Side-chain swaps in a minibinder against RutB

The target is peroxyureidoacrylate/ureidoacrylate amidohydrolase RutB from Pseudomonadota.

Target sequence: MNNKNALLIIDMQQEDGFPLENLQGVIAHNLALLTAARRNAVPVFYTRHINQADGVGLPPGEPRSDDGGPSSYRAGTAQVEIIAALAPRPDEQVIDKHRYSGFHQTNLDARLKQLGVDTLIVSGMLTDVCVLSTVFDAFSLGYRVQLITDACTATTQAAHYSALLIMANWVYCIELFTCEQFLRSLSGEPFVCCAPRQPDLFAHQPDELPNTIARLQSSLQRQE

Starting binder: MAYEFDVKGAVYVVTWDKKNGEWIVFVVKPNGKPYVATIPEVKESVDDDDEDFLDALEEIGKRS

Co-folded model of the target and the binder:
Amino acid sequence: MNNKNALLIIDMQQEDGFPLENLQGVIAHNLALLTAARRNAVPVFYTRHINQADGVGLPPGEPRSDDGGPSSYRAGTAQVEIIAALAPRPDEQVIDKHRYSGFHQTNLDARLKQLGVDTLIVSGMLTDVCVLSTVFDAFSLGYRVQLITDACTATTQAAHYSALLIMANWVYCIELFTCEQFLRSLSGEPFVCCAPRQPDLFAHQPDELPNTIARLQSSLQRQE
Amino acid sequence: MAYEFDVKGAVYVVTWDKKNGEWIVFVVKPNGKPYVATIPEVKESVDDDDEDFLDALEEIGKRS
């Protein structure tokens, strides 16, 4: 298998206007991915969501501050910067974006194609927004996706797992990993991941959701 | 600002948490899970020859 992968860290920024589940632990997992990528010469890409400071170009209905500018991700503030623990190196690429998907009106696809990348290792936040949007675009563009589930987060566990279930159900060839199992995979060691082989594997009724999440969690780990 | 230390293959990244007035330490061991710890401190800056700070990092590194 002659696959070429890249690490894509989505929107791990200093923006603090959203409460986030287990952010410090998710940062730690992103740092572990970064450390491994750097040691294994895996190309690293970051996205940053940035809104123009005067609010021009915001999509319809996006919340605004009293001055008419964006309420979040305001250009020129510390809040748009990558979280310091995950600071990009000069040889790592930062893609600025104005919408949810890292591919929307950016040069991300062109940059990845130039490197011959066909597989994306995906982490970041929010799982149900920019991660979800970017993963579906990646799938539509022909990329294989390896989603590192505990290096992603959202404002609630329910939002996080709902997004994981949607991706597991409908993104063909997706592999869902814990950070630990992914790092074992990268080292050539035995590993476990959730690799659905049929569409809608995690279909469920509303009252089955907690059990369905448990099935997904179980599939990320072996015999535990 | 983040400070990075590489000690015996373990990576320590240390950032100042202005809200709580403490250092947050992210630890990545070569063969273990990453984890997070804190170091109580009143200053926002350290360097790599601060022996008390380096002793605190070594003690944190014994976890796992």

Nothing here is measured; every structure and outcome is a computed prediction.

It seems from the model that the p.Asp6Glu/p.Glu22Arg/p.Asp50Asn mutant binds more strongly than the starting binder. On binder strand 1, the longer Glu6 keeps the salt bridge that Asp6 makes with target Arg39. Positions 22 (strand 3) and 50 (a loop) have no stable target contact before or after. Elsewhere, binder Glu4 gains a salt bridge to target Arg89, and binder Thr15 gains contact with target Ala84. No single swap can take the credit, and all three carry forward in the incumbent.

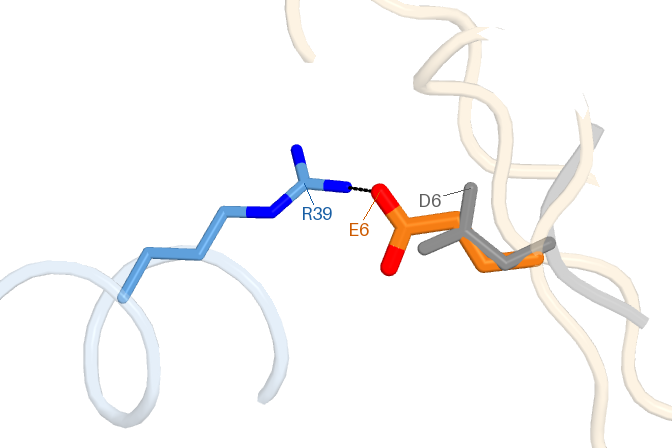
The p.Asp6Glu swap beside target Arg39, with the old side chain gray, the new one orange and the target blue. The close-ups each come from a single predicted structure, whose polar contacts are dashed; the text goes by what most predictions agree on, which may be fewer bonds.

The p.Ala56Glu swap is predicted to benefit binding relative to the incumbent, and it is kept. Neither side chain at this helix 2 position holds on to the target, and binder Thr15 loses its recent contact with target Ala84, so the contacts do not explain the gain.

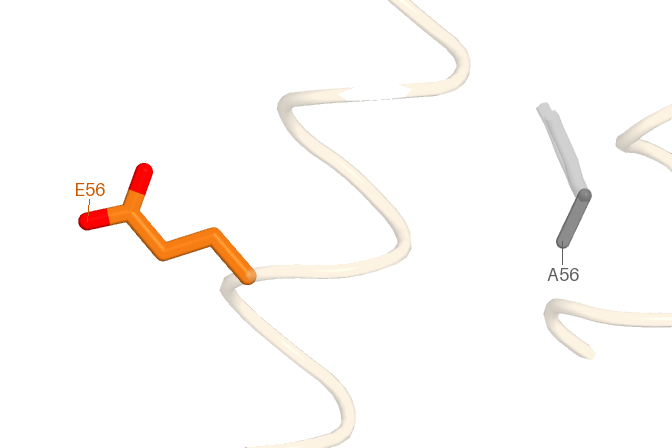
The p.Ala56Glu swap, old binder overlaid on the new pose, with no target residue close enough to draw.

For p.Val42Lys, the computed consequence for complex formation is a loss. Position 42, in binder helix 1, has no lasting target contact as valine or lysine, which leaves the cause unclear. Val42 stays.

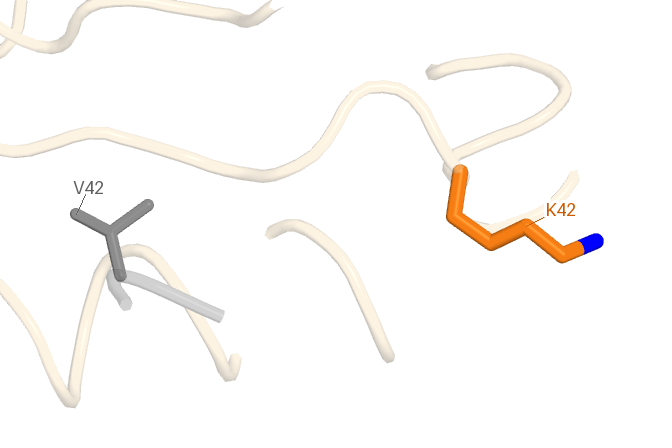
The p.Val42Lys swap, old binder overlaid on the new pose, with no target residue in drawing range.

With p.Val28Thr, binding drops sharply, per model. Binder Val28, on strand 3, rests against Leu31, Ala32 and Thr35 of a target helix. Threonine keeps the latter two but loses Leu31. It has nearly valine's shape, with a hydroxyl replacing a methyl, so this patch probably needs a fully nonpolar partner. The incumbent stands.

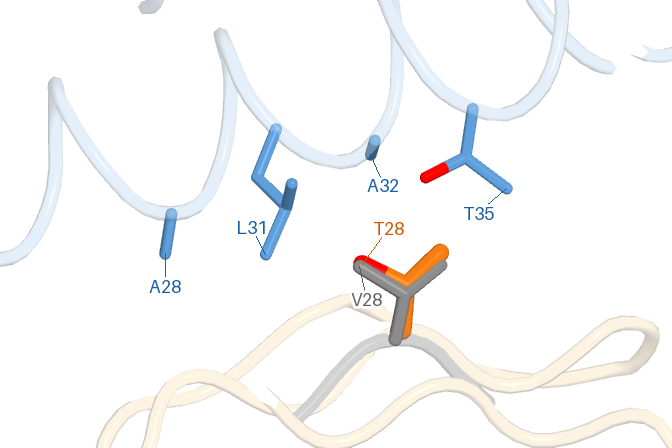
The p.Val28Thr swap with target Ala28, Leu31, Ala32 and Thr35.

The p.Val11Leu/p.Val13Ala/p.Thr15Ile mutant appears, in prediction, to bind far less strongly than the incumbent. All three swaps lie on strand 2. Binder Val11 only grazes target Thr35 and Arg39, whereas Leu11 settles against target Leu31. Binder Val13 covers target Leu31 and Ala85, but Ala13 scarcely reaches Leu31. Binder Ile15 adds target Ala84 to the existing Ala85 contact. Lost packing at 13 may outweigh the additions, though the swaps are not tested separately. None is kept.

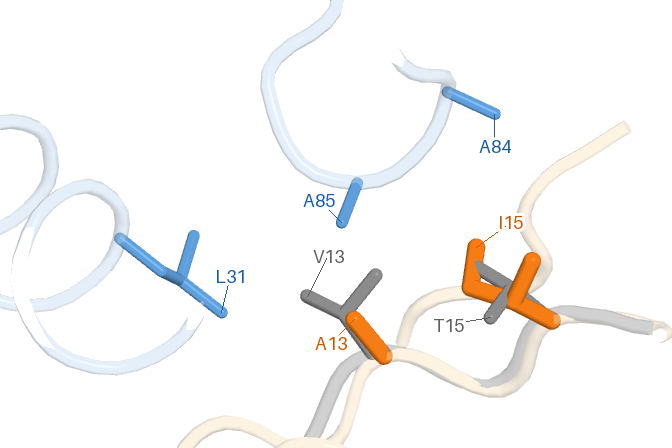
The p.Thr15Ile and p.Val13Ala swaps with target Leu31, Ala84 and Ala85.

The p.Met1Tyr/p.Phe26Tyr/p.Gly32Ile combination is expected to be highly detrimental to binding, and is dropped. In the incumbent, Phe26 on strand 3 nestles among target Gln24, Ile27, Ala28 and Ala85. In the binder's loops, Met1 brushes target Ala84, and Gly32 brushes target Ala32 and Leu183. The mutant cannot be placed reliably on the target, so its contacts are unknown. Burying a tyrosine hydroxyl or losing a flexible glycine could each be responsible.

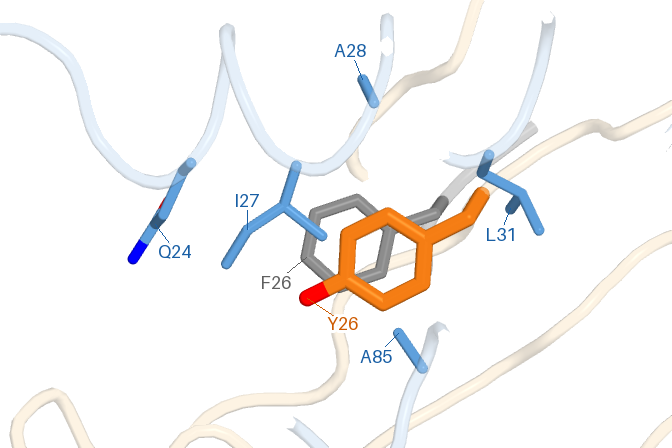
The p.Phe26Tyr swap, overlaid on the earlier pose, with target Gln24, Ile27, Ala28, Leu31 and Ala85.

For p.Ala2Thr, the modelled effect on complex formation is essentially no difference. Both side chains lie against target Ala84 from strand 1, suggesting room for a slightly larger residue but no reward for it. Ala2 stays.

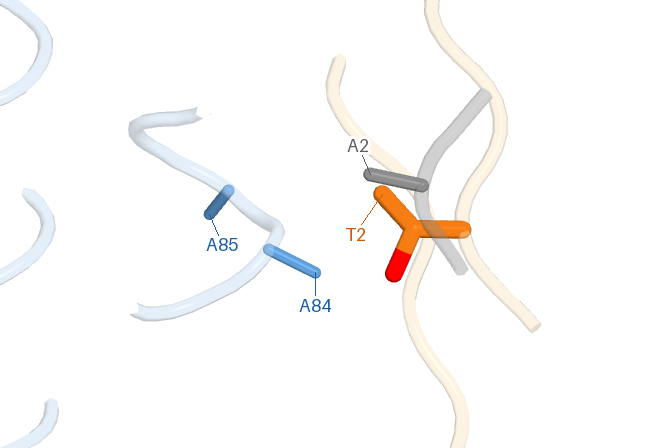
The p.Ala2Thr swap with target Ala84 and Ala85.

With p.Phe26Ile, predicted binding falls. Isoleucine keeps target Ala28 and picks up Leu31, but gives up Gln24, Ile27 and Ala85. Binder Val36 also loses target Gln24. The shorter, branched chain apparently cannot span from the target's helix to its loop as the ring does. Phe26 is retained.

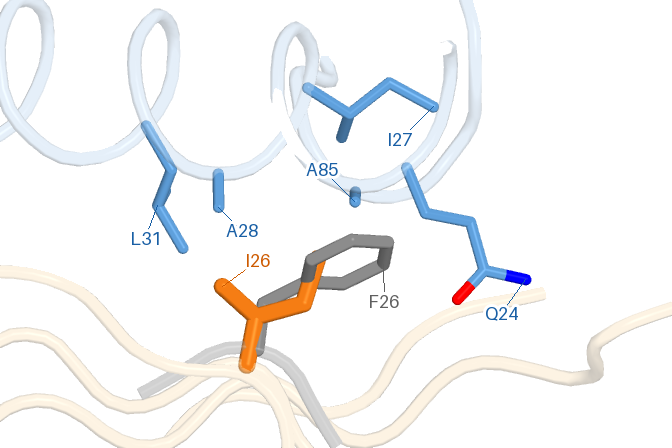
The p.Phe26Ile swap with target Gln24, Ile27, Ala28, Leu31 and Ala85.

It seems from the model that the p.Phe26Asn mutant binds much less strongly than the incumbent, and no dependable binding geometry emerges. A small polar amide is probably a poor substitute for a ring lying against target Ile27, Ala28 and Ala85, all nonpolar. The swap is discarded.

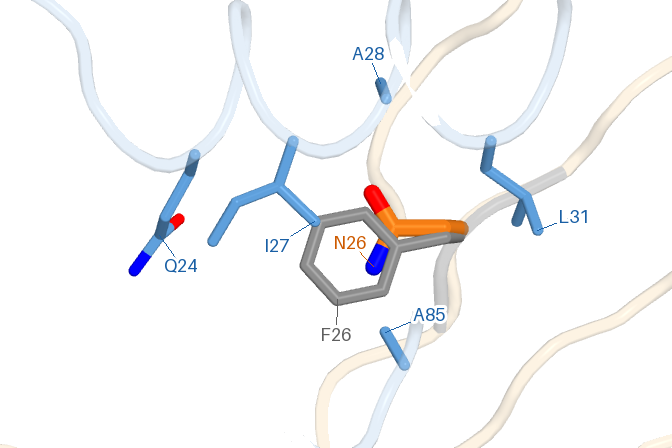
The p.Phe26Asn swap, overlaid on the earlier pose, with target Gln24, Ile27, Ala28, Leu31 and Ala85.

Relative to the incumbent, p.Ala2Trp/p.Ile24Asn/p.Val28Gln is predicted to harm binding severely. Beforehand, binder Ala2 meets target Ala84, binder Ile24 on strand 3 meets target Gln24, and binder Val28 covers the patch around target Leu31. Afterwards, the placement is too uncertain to read contacts. A polar residue at 28 would echo the threonine result, but the bulky tryptophan or the asparagine may also contribute. The incumbent is unchanged.

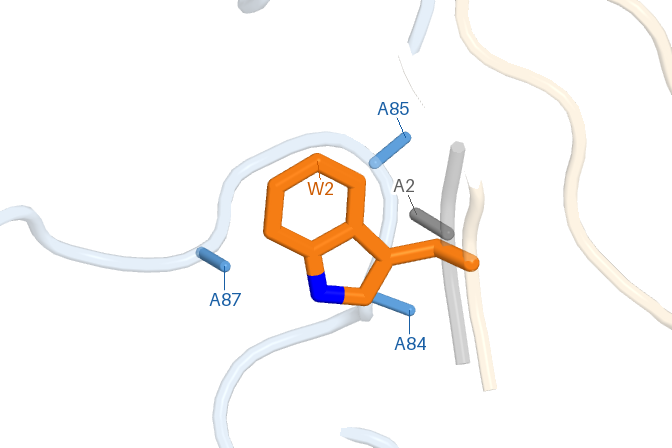
The p.Ala2Trp swap with target Ala84, Ala85 and Ala87.

For p.Val13Phe, the computed result is a large loss in complex formation. Valine touches both target Leu31 and Ala85, while phenylalanine lies against Ala84 and Ala85 and leaves Leu31. The ring is probably too large for the space between the target's helix and loop. Val13 stays.

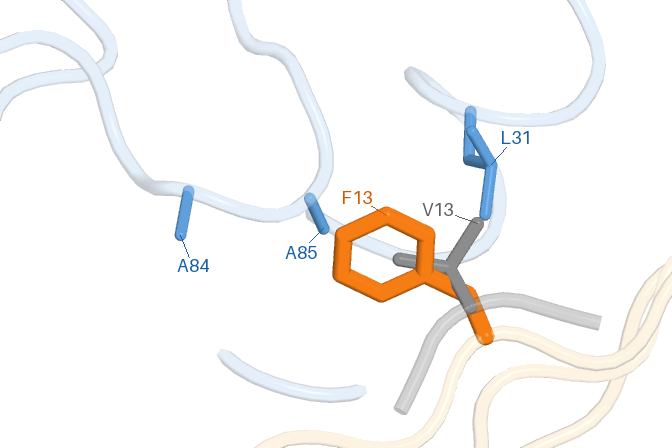
The p.Val13Phe swap with target Leu31, Ala84 and Ala85.

With p.Phe26Leu, binding drops steeply, per model. Leucine touches target Ile27 and Leu31 but loses Gln24, Ala28 and Ala85. Added packing of binder Lys33 against target Glu180 does not compensate. Taken with isoleucine, this suggests that hydrophobicity alone is insufficient and that the ring's reach and flat shape matter. Phe26 remains.

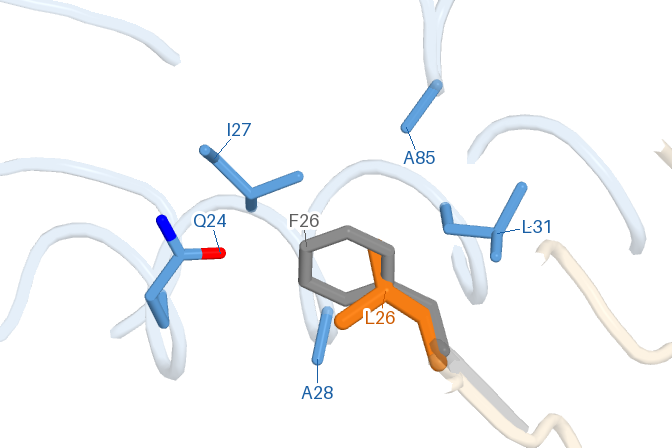
The p.Phe26Leu swap with target Gln24, Ile27, Ala28, Leu31 and Ala85.

The p.Glu4Tyr/p.Lys8Asn/p.Val28Ile mutant seems, as modelled, to bind about as strongly as the incumbent. Binder Glu4 only skims target Arg89 in the incumbent, and Tyr4 finds no steady partner. Loop position 8 has none either way. Binder Ile28 preserves the contacts with target Leu31, Ala32 and Thr35, and binder Phe26 now also reaches Leu31. A slightly larger aliphatic residue thus looks tolerable at 28, although the swaps could offset one another. None carries forward.

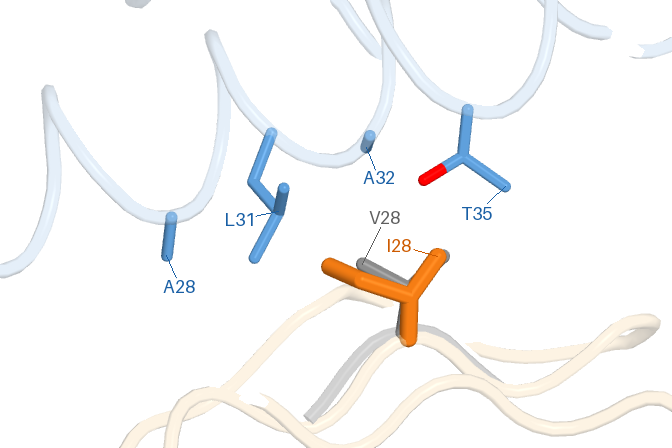
The p.Val28Ile swap with target Ala28, Leu31, Ala32 and Thr35.

The p.Met1Glu swap is expected to benefit binding, and it joins the incumbent. At the binder's N-terminus, methionine and glutamate alike only graze target Ala84, so the contacts offer no explanation. A longer-range electrostatic effect is possible.

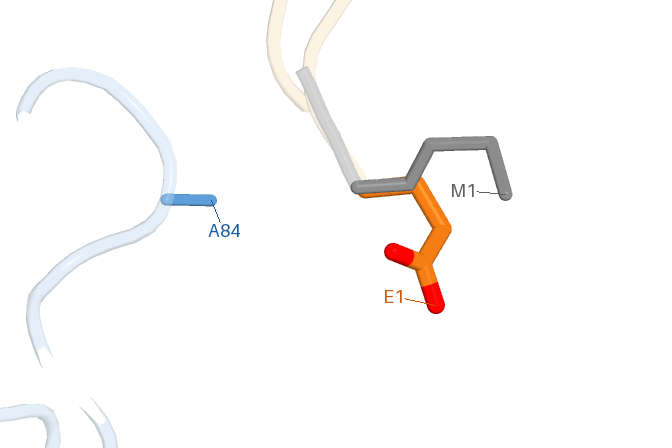
The p.Met1Glu swap with target Ala84.

For p.Ala2Glu/p.Val28Phe/p.Tyr35Glu, the predicted consequence is a heavy loss of binding. In the incumbent, Ala2 touches target Ala84, Val28 fits against the target helix, and Tyr35 on strand 4 lightly brushes target Ala28. The mutant has no trustworthy pose. Crowding at binder position 28 or new charges near nonpolar surface are plausible causes that cannot be separated. All three swaps are dropped.

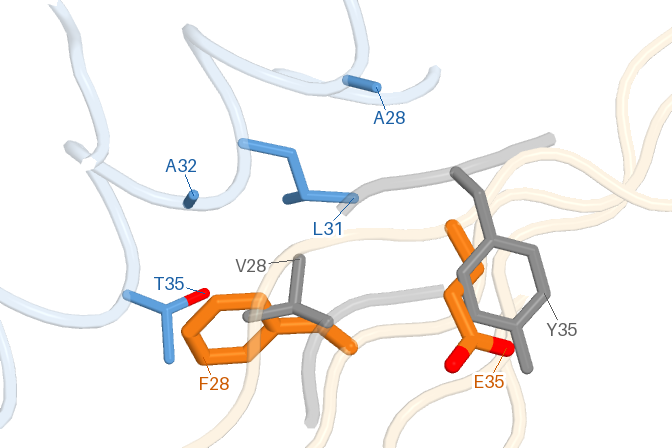
The p.Val28Phe and p.Tyr35Glu swaps with target Ala28, Leu31, Ala32 and Thr35.

The best design overall carries p.Met1Glu/p.Asp6Glu/p.Glu22Arg/p.Asp50Asn/p.Ala56Glu. It is predicted to bind far better than the start, with a confidently modelled interface.

Final binder: EAYEFEVKGAVYVVTWDKKNGRWIVFVVKPNGKPYVATIPEVKESVDDDNEDFLDELEEIGKRS

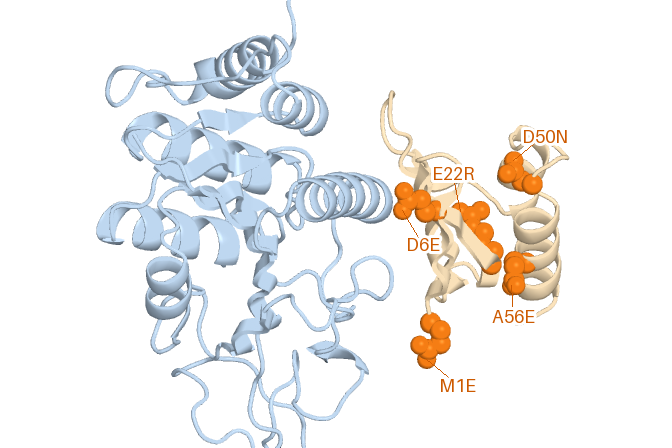
The final complex, target pale blue and binder pale orange, with side chains that differ from the start as orange spheres.

Against RutB, the predictions favor a closely fitted nonpolar sheet face. Binder position 26 does best as phenylalanine, spanning target Gln24, Ile27, Ala28 and Ala85. Position 28 suits valine, or perhaps isoleucine, against target Leu31, Ala32 and Thr35, and position 13 suits valine between target Leu31 and Ala85. Binder Ala2, Ile24, Pro34 and Val36 extend this packing.

Around that core, the favored design pairs binder Glu4 with target Arg89, binder Glu6 and the Gly9 backbone with target Arg39, binder Asp17 with target Gln24, and binder Lys33 with target Glu180. Its gains all arise outside the core, including glutamates at 1 and 56 whose benefit the contacts leave unexplained. The predictions argue against aliphatic or small polar replacements at binder position 26, polarity at 28, an aromatic ring at 13 and lysine at 42.